Redesigning an antibody Fv against an antibiotic biosynthesis monooxygenase

The target was an antibiotic biosynthesis monooxygenase from Derxia, and the binder was an antibody Fv with one heavy and one light variable domain.

Target sequence: MQMLATATTVFPPGSLARAPYRPLPSATFPFPTPEPTPVSATFIFIGHGIETSAHAFEDEIAVAARGLPGYLGEQSWGNPATGLAARVIYWESAEALDALMRHPAQYAAEAAQGRELDGYRVVVAEVADLGDVGPLSRGGALL

Starting binder, heavy and light chains: VH: EVKLEESGGGLVQPGGSMKLSCAASGFRFRYHVMDWVRQSPEKGLEWVAEIESEGNNYAIHYAESVKGRFTVSRDDSKSSVYLQMNSLRAEDTGIYYCSGNNFAYWGQGTLVTVSA VL: QVVLTQSPGIMSASPGEKVTITCSASSSVSLFYWFQQKPGTSPKLWIYSTDILASGVPARFRGSGSGTSYSLTISRMEAEDAATYYCQQLTSKPFTFGGGTKLEIK

This is the structural model for those sequences.
């Protein structure tokens, strides 16, 4: 049995954010393919100055995400003193996340880098355990 | 395989009450917003209500036409969502669908007929 | 609330013919779905987020649009495509649907 290979892709500020998000690699098994692994996407915004402009971009992304198939939930935090805003959004699969990564709200945040935003990053990770879904079975390890 | 199965529909007189149930399986039910949608020849498809997951404090939203008369609820331990309908009117007649995963999953529907 | 107006209400197409169904919104929307429904069955998600085909949907289907104007296109009509198609917006509650377009095979 082949272990799942997992990679976290981080888009540098102002670079290939418009490029299609690349799905996480999947393992090939001699048996039927396992169920898709849940992923998280952490959207990190650094506003220009101390204004609330970062929250507008974050809010538009969150609104879009909540209406897409595969959305599982979210958490947000920030530091008003530095203009930091962050939101992690959980997805049934990398394929589900791809719909958000191609949404105009995401592209608007990309385009705002160096203008309304001092920074914008998306950090993607595999989710090892969503609580009551149980542990990943054959080929689901994330190490 | 994803399954949503509505039940509890039938004939009821105007002013009456009825409770619909929807049993879900085959997906991570407790993480999903669940919706009720109804369909009639007169009004077509009409969103009725939603109930959000525990992660969003089970927040509830209703269509204006049913607010105050309908109550949506869920039981994550039974992977079920419910619609309590009170003060029913003729215009509430239709097929009621349970839907999940932002309208990617639909049950077969249960018919509600409100007639004297 | 956002009103969705579908056009046409009913149409016929021959096999192989290109089909376009339109949906206009009374105000700008950004999250937009299409459903297919055949008699005696529930609606099926067909296209979501404007242009993403749901699982199992044939590649001859295409979604497009922005703002207040959206369309569903079938590049070459097939008999199995005969159904009623509904648009839906998910930008603001209530999540309104269009009135439907009944597509028939000639």
């Amino acid at each position: 049995m082949q272990m799942l290979a997992t990679a976290t892709t981080v888009f540098p500020p102002g670079s290939l954010a418009r490029a299609p998000y690349r799905p996480l690699p999947s393992a090939t098994f001699p048996f039927p393919t396992p169920e898709p692994t849940p992923v998280s996407a952490t959207f990190i915004f650094i506003g220009h100055g101390i204004e609330t402009s970062a929250h507008a971009f974050e809010d538009e992304i969150a609104v879009a995400a909540r209406g897409l198939p595969g959305y599982l939930g979210e958490q947000s935090w920030g530091n008003p003193a530095t203009g930091l805003a962050a939101r992690v959004i959980y997805w049934e699969s990398a394929e589900a996340l791809d719909a958000l990564m191609r949404h105009p709200a995401q592209y608007a945040a990309e385009a705002a880098q160096g203008r309304e935003l001092d920074g914008y990053r998306v950090v993607v990770a595999e989710v090892a355990d969503l609580g009551d879904v149980g542990p990943l079975s054959r080929g689901g390890a994330l190490l | 395989e994803v399954k949503l199965e509505e039940s509890g529909g039938g004939l009821v007189q105007p002013g009456g009450s009825m409770k619909l149930s929807c049993a879900a399986s085959g997906f991570r039910f407790r993480y999903h917003v669940m919706d009720w949608v109804r369909q009639s020849p007169e009004k077509g498809l009409e969103w009725v209500a939603e109930i959000e997951s525990e992660g969003n404090n089970y927040a509830i939203h209703y269509a204006e036409s049913v607010k105050g008369r309908f109550t949506v609820s869920r039981d994550d331990s039974k992977s079920s969502v419910y619609l309590q309908m009170n003060s029913l009117r003729a215009e509430d007649t239709g097929i009621y669908y349970c839907s999940g995963n932002n309208f990617a999953y639909w049950g077969q529907g249960t018919l509600v007929t409100v007639s004297a | 609330q956002v009103v969705l107006t579908q056009s046409p209400g009913i149409m016929s197409a021959s096999p192989g013919e290109k089909v376009t169904i339109t949906c206009s919104a009374s105000s700008s929307v950004s999250l937009f779905y299409w459903f297919q429904q055949k008699p005696g069955t529930s609606p099926k998600l067909w296209i979501y987020s404007t242009d993403i085909l749901a699982s199992g949907v044939p590649a001859r289907f295409r979604g497009s649009g922005s703002g207040t104007s959206y369309s569903l296109t079938i590049s070459r009509m097939e008999a199995e495509d005969a159904a009623t198609y509904y648009c839906q917006q998910l930008t603001s509650k209530p999540f309104t649907f269009g009135g439907g377009t009944k597509l028939e095979i000639k």

Every structure and every binding outcome below was computed from predicted complexes and their interfaces, and none has been measured. Residues are numbered sequentially along each chain as shown, not by an antibody numbering scheme.

The first design combined three edits: R30K in CDR-H1 and N102T in CDR-H3 of the heavy chain, and T91F in CDR-L3 of the light chain. Here's the takeaway for R30K, N102T and T91F together: predicted binding held about steady, and the incumbent, here the starting binder, was kept. Heavy Arg30 had formed a salt bridge with the target's Asp132, and Lys30 made no lasting contact. Heavy Asn102 had used its side chain to hydrogen-bond to the backbone of target Arg66 and Leu68 while resting against Gly67 and Leu68. Thr102 kept the packing but not the hydrogen bonds. Light Thr91 had only grazed target Val63, and Phe91 found no steady partner. Losing polar contacts at no clear predicted cost is puzzling, and with three edits made at once, a loss at one position could have hidden a gain at another.

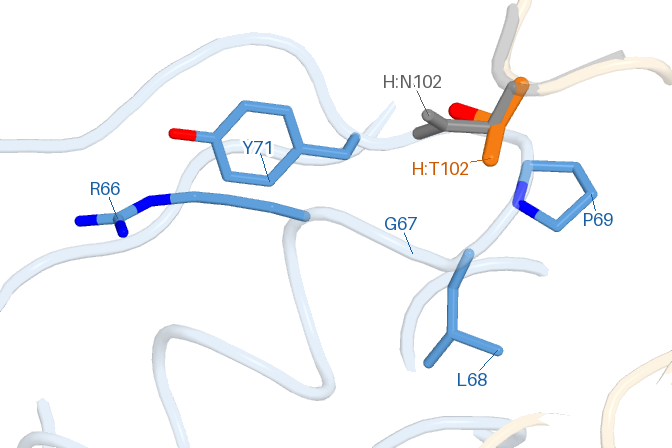
Close-up of heavy N102T, with the old side chain in gray, the new one in orange and target residues Arg66, Gly67, Leu68, Pro69 and Tyr71 in blue. Each close-up shows one of several predicted models, with close polar atoms joined by dashes; the description keeps to bonds found in a majority of the models.

The second design made a single edit in CDR-L1, light L31F. Taken alone, the L31F variant was predicted to bind the target less tightly than the incumbent, which stayed in place. Leu31 had packed on target Gly67 and Leu68, where a helix gives way to a loop. Phe31 packed on Ala64 and Gly67 instead, and the neighbouring light Ser30 lost the hydrogen bond its backbone had made to target His103. Phenylalanine is larger than leucine, so the likeliest reading is that the extra bulk disturbed this stretch of the loop.

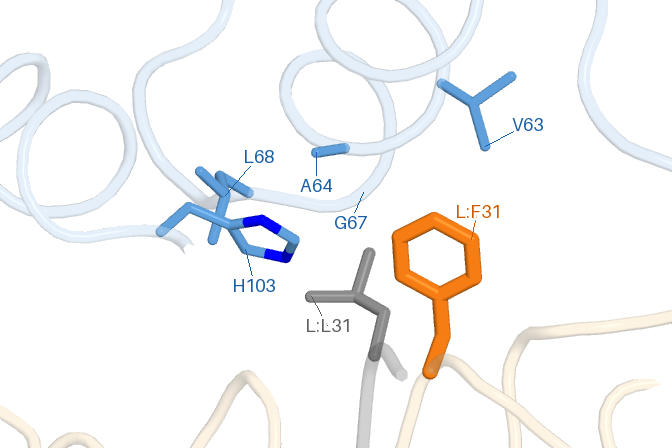
Close-up of light L31F with target residues Val63, Ala64, Gly67, Leu68 and His103.

The third design changed CDR-H1 with heavy R28Y. In the predictions, the R28Y form of the binder gripped the target less tightly, so the incumbent was retained. Arg28 had formed a salt bridge with target Glu92 and packed on Glu92 and Leu130. Tyr28 packed on Pro38 and Leu130 but carried no charge to pair with Glu92. The whole modelled pose shifted. Heavy Tyr31 gained a hydrogen bond to the backbone of target Gly134 and packing on Leu136, and heavy Val33 reached Arg138, while light Ser30 lost its bond to His103 and light Leu31 its packing on Leu68. The new contacts evidently did not make up for the old ones, and the missing positive charge is a plausible reason.

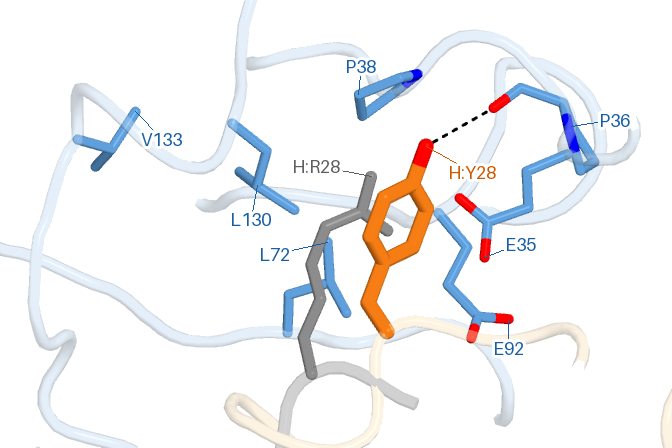
Close-up of heavy R28Y with target residues Glu35, Pro36, Pro38, Leu72, Glu92, Leu130 and Val133.

The fourth design returned to the same position with heavy R28I. Tagged R28I, the binder was now predicted to bind the target far less readily, and the incumbent stood. The modelling found no placement of this variant that could be trusted, so there are no new contacts to compare. What was removed is clear: the arginine that paired with target Glu92. Isoleucine is uncharged and cannot hydrogen-bond through its side chain, so it offered that acidic residue nothing in return, which probably contributed to the result.

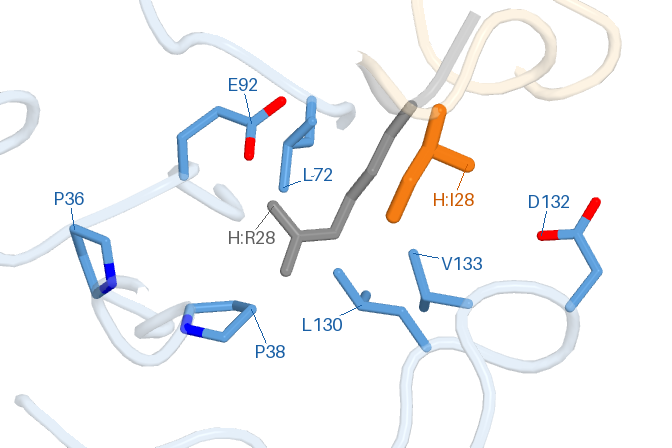
Close-up of heavy R28I, the variant laid onto the earlier design's pose, with target residues Pro36, Pro38, Leu72, Glu92, Leu130, Asp132 and Val133.

The fifth design made three light-chain edits: S30T and Y33H in CDR-L1, and Y48D in the framework. The S30T, Y33H and Y48D variant was thought to leave this binder much less able to bind the target, and the incumbent was kept. In the incumbent, the backbone of Ser30 hydrogen-bonded to target His103, the side chain of Tyr33 hydrogen-bonded to the backbone of Gly67, and Tyr48 packed on Pro69. No reliable pose came out for the triple variant, so the fate of each contact is unknown. Replacing an aromatic ring that lay against a proline with a charged aspartate looks unfavorable, but the design cannot say which edit did the damage.

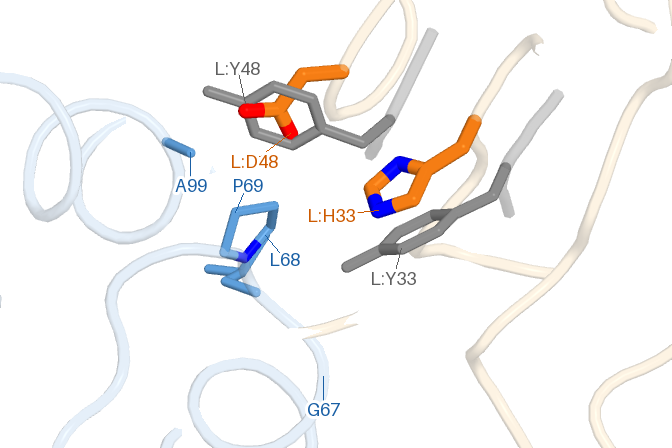
Close-up of light Y48D and light Y33H with target residues Gly67, Leu68, Pro69 and Ala99.

The sixth design carried one CDR-H1 edit, heavy Y31K. Here's the takeaway for Y31K: binding was predicted to deteriorate, and the incumbent was unchanged. Tyr31 had packed on target Leu72, in a strand, and on Leu130, in a loop. Lys31 kept the contact with Leu72 and lost the one with Leu130. Tyrosine's broad ring suits a pair of leucines better than a lysine whose charged end prefers water, and that is the probable cause.

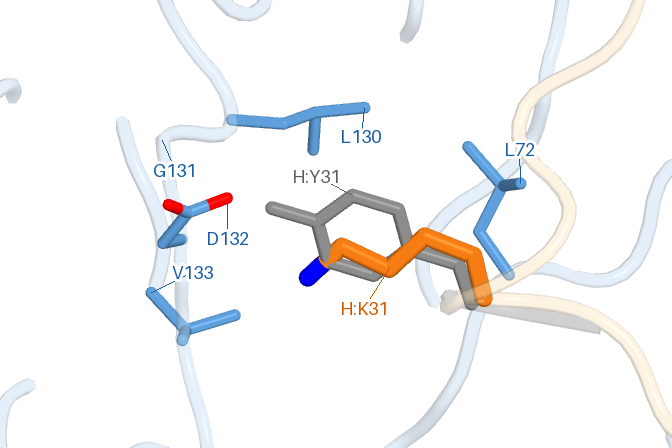
Close-up of heavy Y31K with target residues Leu72, Leu130, Gly131, Asp132 and Val133.

The seventh design made one edit in CDR-L3, light K93Y. Taken alone, the K93Y variant was predicted to bind the target about as tightly as the incumbent, which was retained. Neither Lys93 nor Tyr93 made a steady contact with the target. A side chain that stays clear of the interface can often be exchanged with little effect, even when charge and shape change as much as they did here.

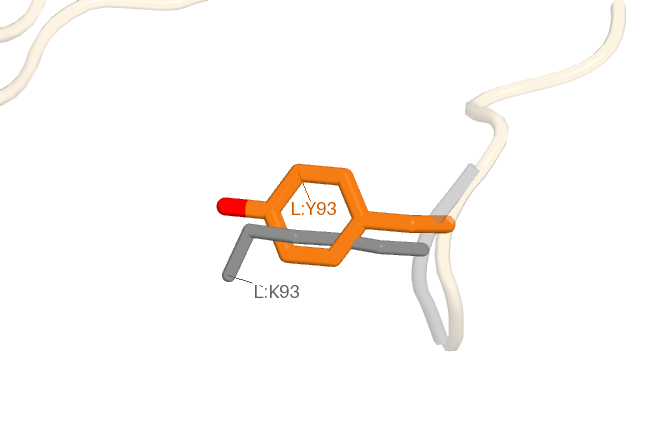
Close-up of light K93Y, where no target residue is near enough to be drawn.

The eighth design joined heavy G55R in CDR-H2 to light L31F in CDR-L1 and light T91S in CDR-L3. In the predictions, this G55R, L31F and T91S form of the binder gripped the target less tightly, and the incumbent remained. Gly55 had touched nothing, whereas Arg55 packed on target Gly73 and Tyr90, and heavy Arg28 added packing on Pro38. Light Phe31 spread over Val63, Ala64, Gly67 and His103, but light Ser30 again lost its backbone hydrogen bond to His103. Ser91 made no steady contact. More packing did not bring better predicted binding. The lost bond matches the one seen with L31F alone, though the three edits cannot be separated here.

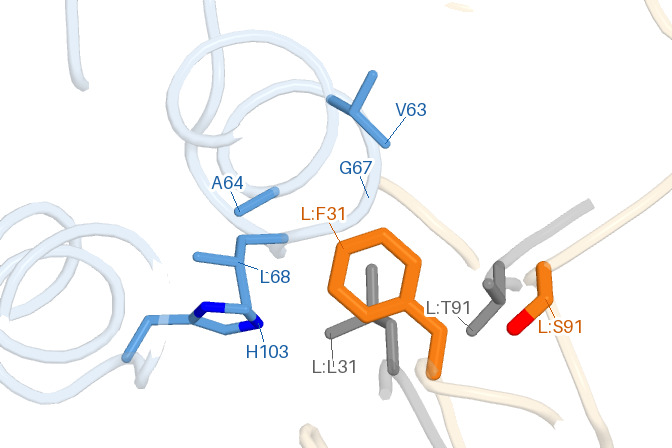
Close-up of light L31F and light T91S with target residues Val63, Ala64, Gly67, Leu68 and His103.

The ninth design changed three heavy-chain positions: Y31F and V33P in CDR-H1, and G55S in CDR-H2. Tagged Y31F, V33P and G55S, the binder was now predicted to bind the target less readily, so the incumbent held. Phe31 kept the packing on target Leu72 and Leu130 and added Val133. Ser55 packed on Pro135, and heavy Arg30 gained a hydrogen bond to the backbone of Gly131. Position 33 touched nothing before or after. The contacts, which mostly increased, do not explain the decline. Proline restricts the backbone, so V33P may have strained the loop, but that is only a possibility.

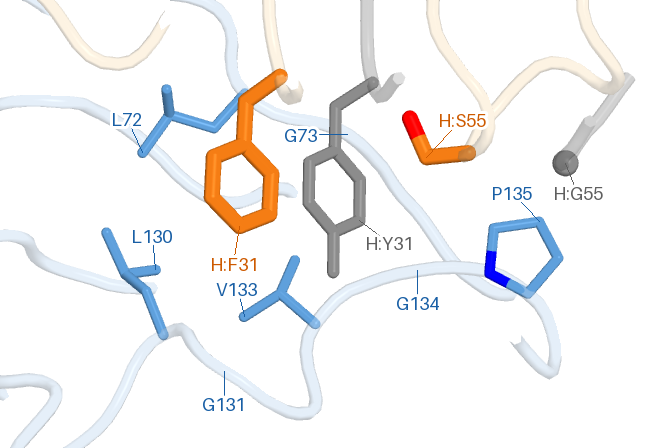
Close-up of heavy Y31F and heavy G55S with target residues Leu72, Gly73, Leu130, Gly131, Val133, Gly134 and Pro135.

The tenth design made a single edit in CDR-H2, heavy N56M. The N56M variant was thought to leave this binder better able to bind the target, so it became the incumbent and Met56 was carried forward. Asn56 had made no steady contact. Met56 packed on target Arg66, in a helix, and Glu74, in a strand. Methionine is longer, more flexible and less polar than asparagine, and it probably gained by covering the carbon-rich parts of those two side chains.

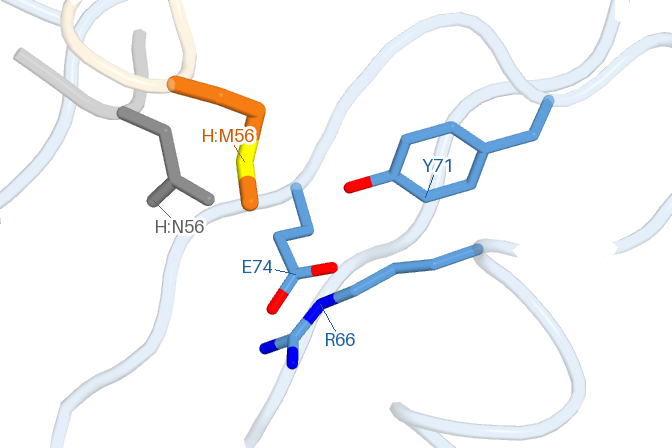
Close-up of heavy N56M with target residues Arg66, Tyr71 and Glu74.

The eleventh design, built on Met56, combined heavy R28H in CDR-H1, heavy G55N in CDR-H2 and light L31F in CDR-L1. Here's the takeaway for R28H, G55N and L31F together: binding was predicted to deteriorate sharply, and the incumbent was kept. His28 still packed on target Glu92 and Leu130 and hydrogen-bonded to Glu92, but the salt bridge was gone. Asn55 gained a hydrogen bond to the backbone of Glu74. Phe31 packed on Ala64, Gly67, Leu68 and His103, while light Ser30 once more lost its bond to His103. Histidine is a weaker base than arginine and is often neutral, so a weaker pairing with Glu92 may have contributed, alongside the change at light 31.

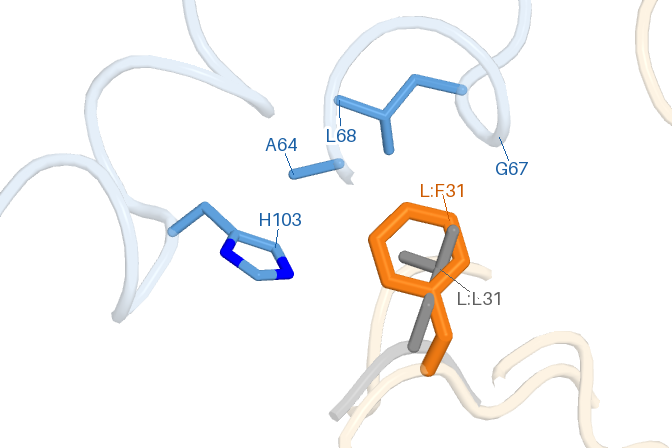
Close-up of light L31F with target residues Ala64, Gly67, Leu68 and His103.

The twelfth design changed heavy N57Y in CDR-H2, heavy N102E in CDR-H3 and light I52E in CDR-L2. Taken together, the N57Y, N102E and I52E edits were predicted to make the binder hold the target far less tightly than the incumbent, which stayed. Asn57 had made only slight contact with target Arg138. Asn102 had hydrogen-bonded to the backbone of Arg66 and Leu68 and packed on Gly67 and Leu68, and Ile52 had packed on Ala99. The variant gave no dependable pose. Putting a charged glutamate where isoleucine had met an alanine is a likely handicap, but the share of each edit is unknown.

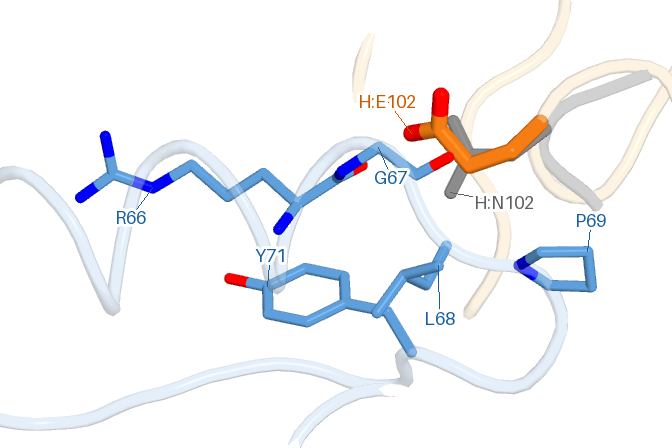
Close-up of heavy N102E, the variant laid onto the earlier design's pose, with target residues Arg66, Gly67, Leu68, Pro69 and Tyr71.

The thirteenth design made three light-chain edits: F32M and Y33M in CDR-L1, and L90T in CDR-L3. In the predictions, the F32M, Y33M and L90T form of the binder gripped the target more tightly, so it became the incumbent and all three edits were carried forward. Tyr33 had hydrogen-bonded to the backbone of target Gly67. Met33 gave that up and packed on Pro69. Position 32 made no steady contact in either form, and position 90 only skimmed Gly67 in both. Light Leu31 gained packing on His103 but lost Gly67, and heavy Met56 lost Arg66. Nonpolar packing on Pro69 may have helped, but none of the three edits was tested alone.

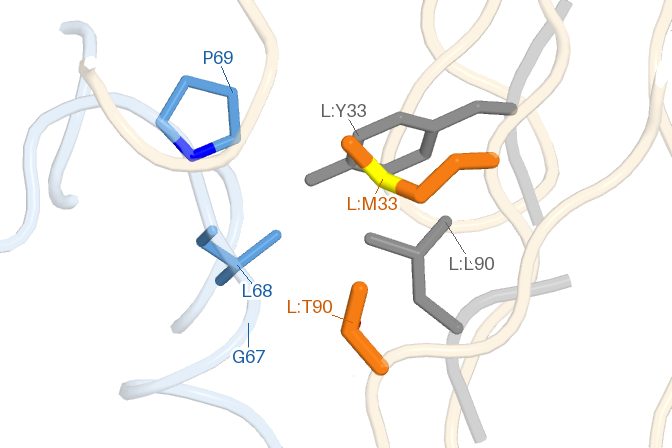
Close-up of light Y33M and light L90T with target residues Gly67, Leu68 and Pro69.

The fourteenth design combined heavy N101R and N102Q, both in CDR-H3, with light Y48N in the framework. Tagged N101R, N102Q and Y48N, the binder was now predicted to bind the target far less readily, and the incumbent was retained. Asn101 had packed on target Pro69 and hydrogen-bonded to the backbone of Gly70. Asn102 had bonded to the backbone of Arg66 and Leu68 and packed on Gly67, Leu68 and Pro69. Tyr48 had also packed on Pro69. No trustworthy pose emerged. All three edits altered side chains around the same proline, and the larger arginine and glutamine may not have fitted where the asparagines had, though no single edit can be blamed.

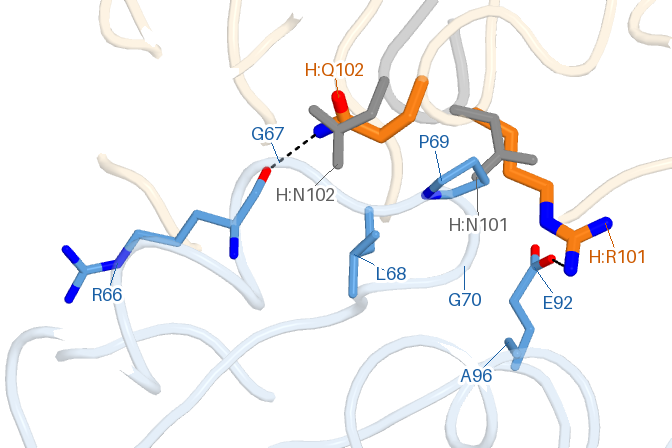
Close-up of heavy N102Q and heavy N101R with target residues Arg66, Gly67, Leu68, Pro69, Gly70, Glu92 and Ala96.

The fifteenth design made one CDR-H1 edit, heavy V33K. The V33K variant was thought to leave this binder better able to bind the target, so it became the incumbent and Lys33 was carried forward. Neither Val33 nor Lys33 made a steady contact with the target. Elsewhere, light Ser30 gained a side-chain hydrogen bond to target His103, and heavy Tyr31 lost its packing on Leu72. These changes are distant or mixed, and the contacts do not really explain the gain.

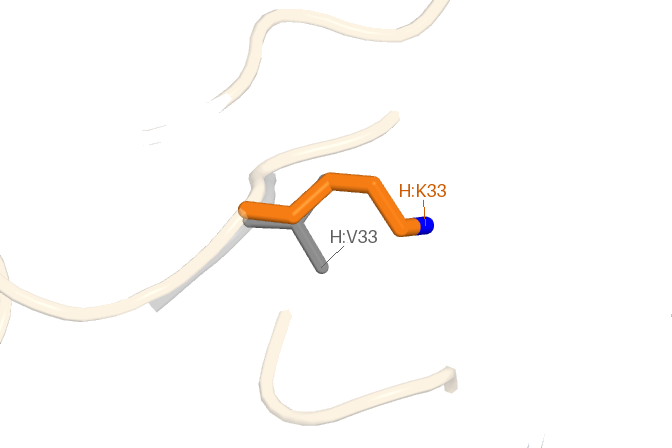
Close-up of heavy V33K, where no target residue is near enough to be drawn.

That last incumbent was the best design overall, and it was predicted to bind far better than the starting binder. It carried heavy V33K and N56M and light F32M, Y33M and L90T.

Final binder, heavy and light chains: VH: EVKLEESGGGLVQPGGSMKLSCAASGFRFRYHKMDWVRQSPEKGLEWVAEIESEGMNYAIHYAESVKGRFTVSRDDSKSSVYLQMNSLRAEDTGIYYCSGNNFAYWGQGTLVTVSA VL: QVVLTQSPGIMSASPGEKVTITCSASSSVSLMMWFQQKPGTSPKLWIYSTDILASGVPARFRGSGSGTSYSLTISRMEAEDAATYYCQQTTSKPFTFGGGTKLEIK

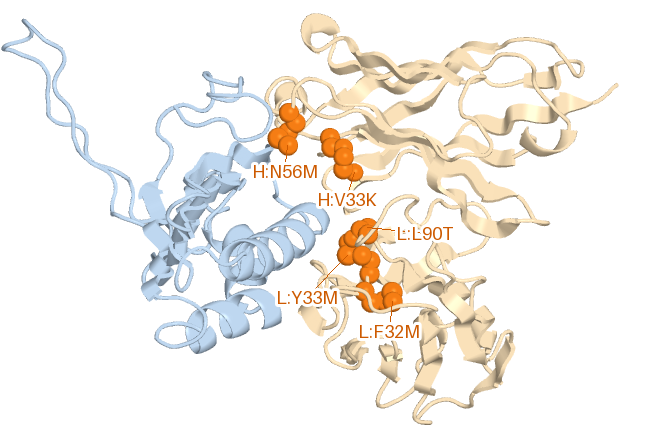
The whole final complex, with the target in pale blue, the binder in pale orange and the side chains that differ from the start shown as orange spheres.

What does this target want from a binder? At heavy 28, the predictions favor arginine, which pairs with the acidic Glu92. Tyrosine and isoleucine each fared worse alone, and histidine did so in company. At heavy 31 they favor tyrosine over lysine, since an aromatic ring suits Leu130. Phenylalanine appeared only in a losing group, so it remains unsettled.

Around Gly67, Leu68 and Pro69, the final model relied on heavy Asn101 and Asn102, whose side chains hydrogen-bonded to the target's backbone, and on light Tyr48, which packed on Pro69. Glutamate or glutamine at heavy 102, arginine at heavy 101, and aspartate or asparagine at light 48 all appeared in groups that fared far worse, so caution is sensible there, though no single edit is proven harmful. Threonine at heavy 102 came through in a group that broke even.

At light 31, leucine is the better choice. Phenylalanine lost alone and in both groups that included it, and each time the bond from light Ser30 to His103 disappeared. At heavy 56, a long nonpolar methionine is favored beside Glu74. Methionine at light 33, against Pro69, belongs to a winning group but was never isolated, and lysine at heavy 33 helped for reasons the contacts do not show.

Finally, extra contacts are not a goal in themselves. Arginine, serine and asparagine at heavy 55 all found new partners on the target, yet every design that carried them was predicted to bind worse. The predictions favor protecting the charge pair at Glu92 and the close fit around Pro69 first, then adding nonpolar reach where a side chain had been idle.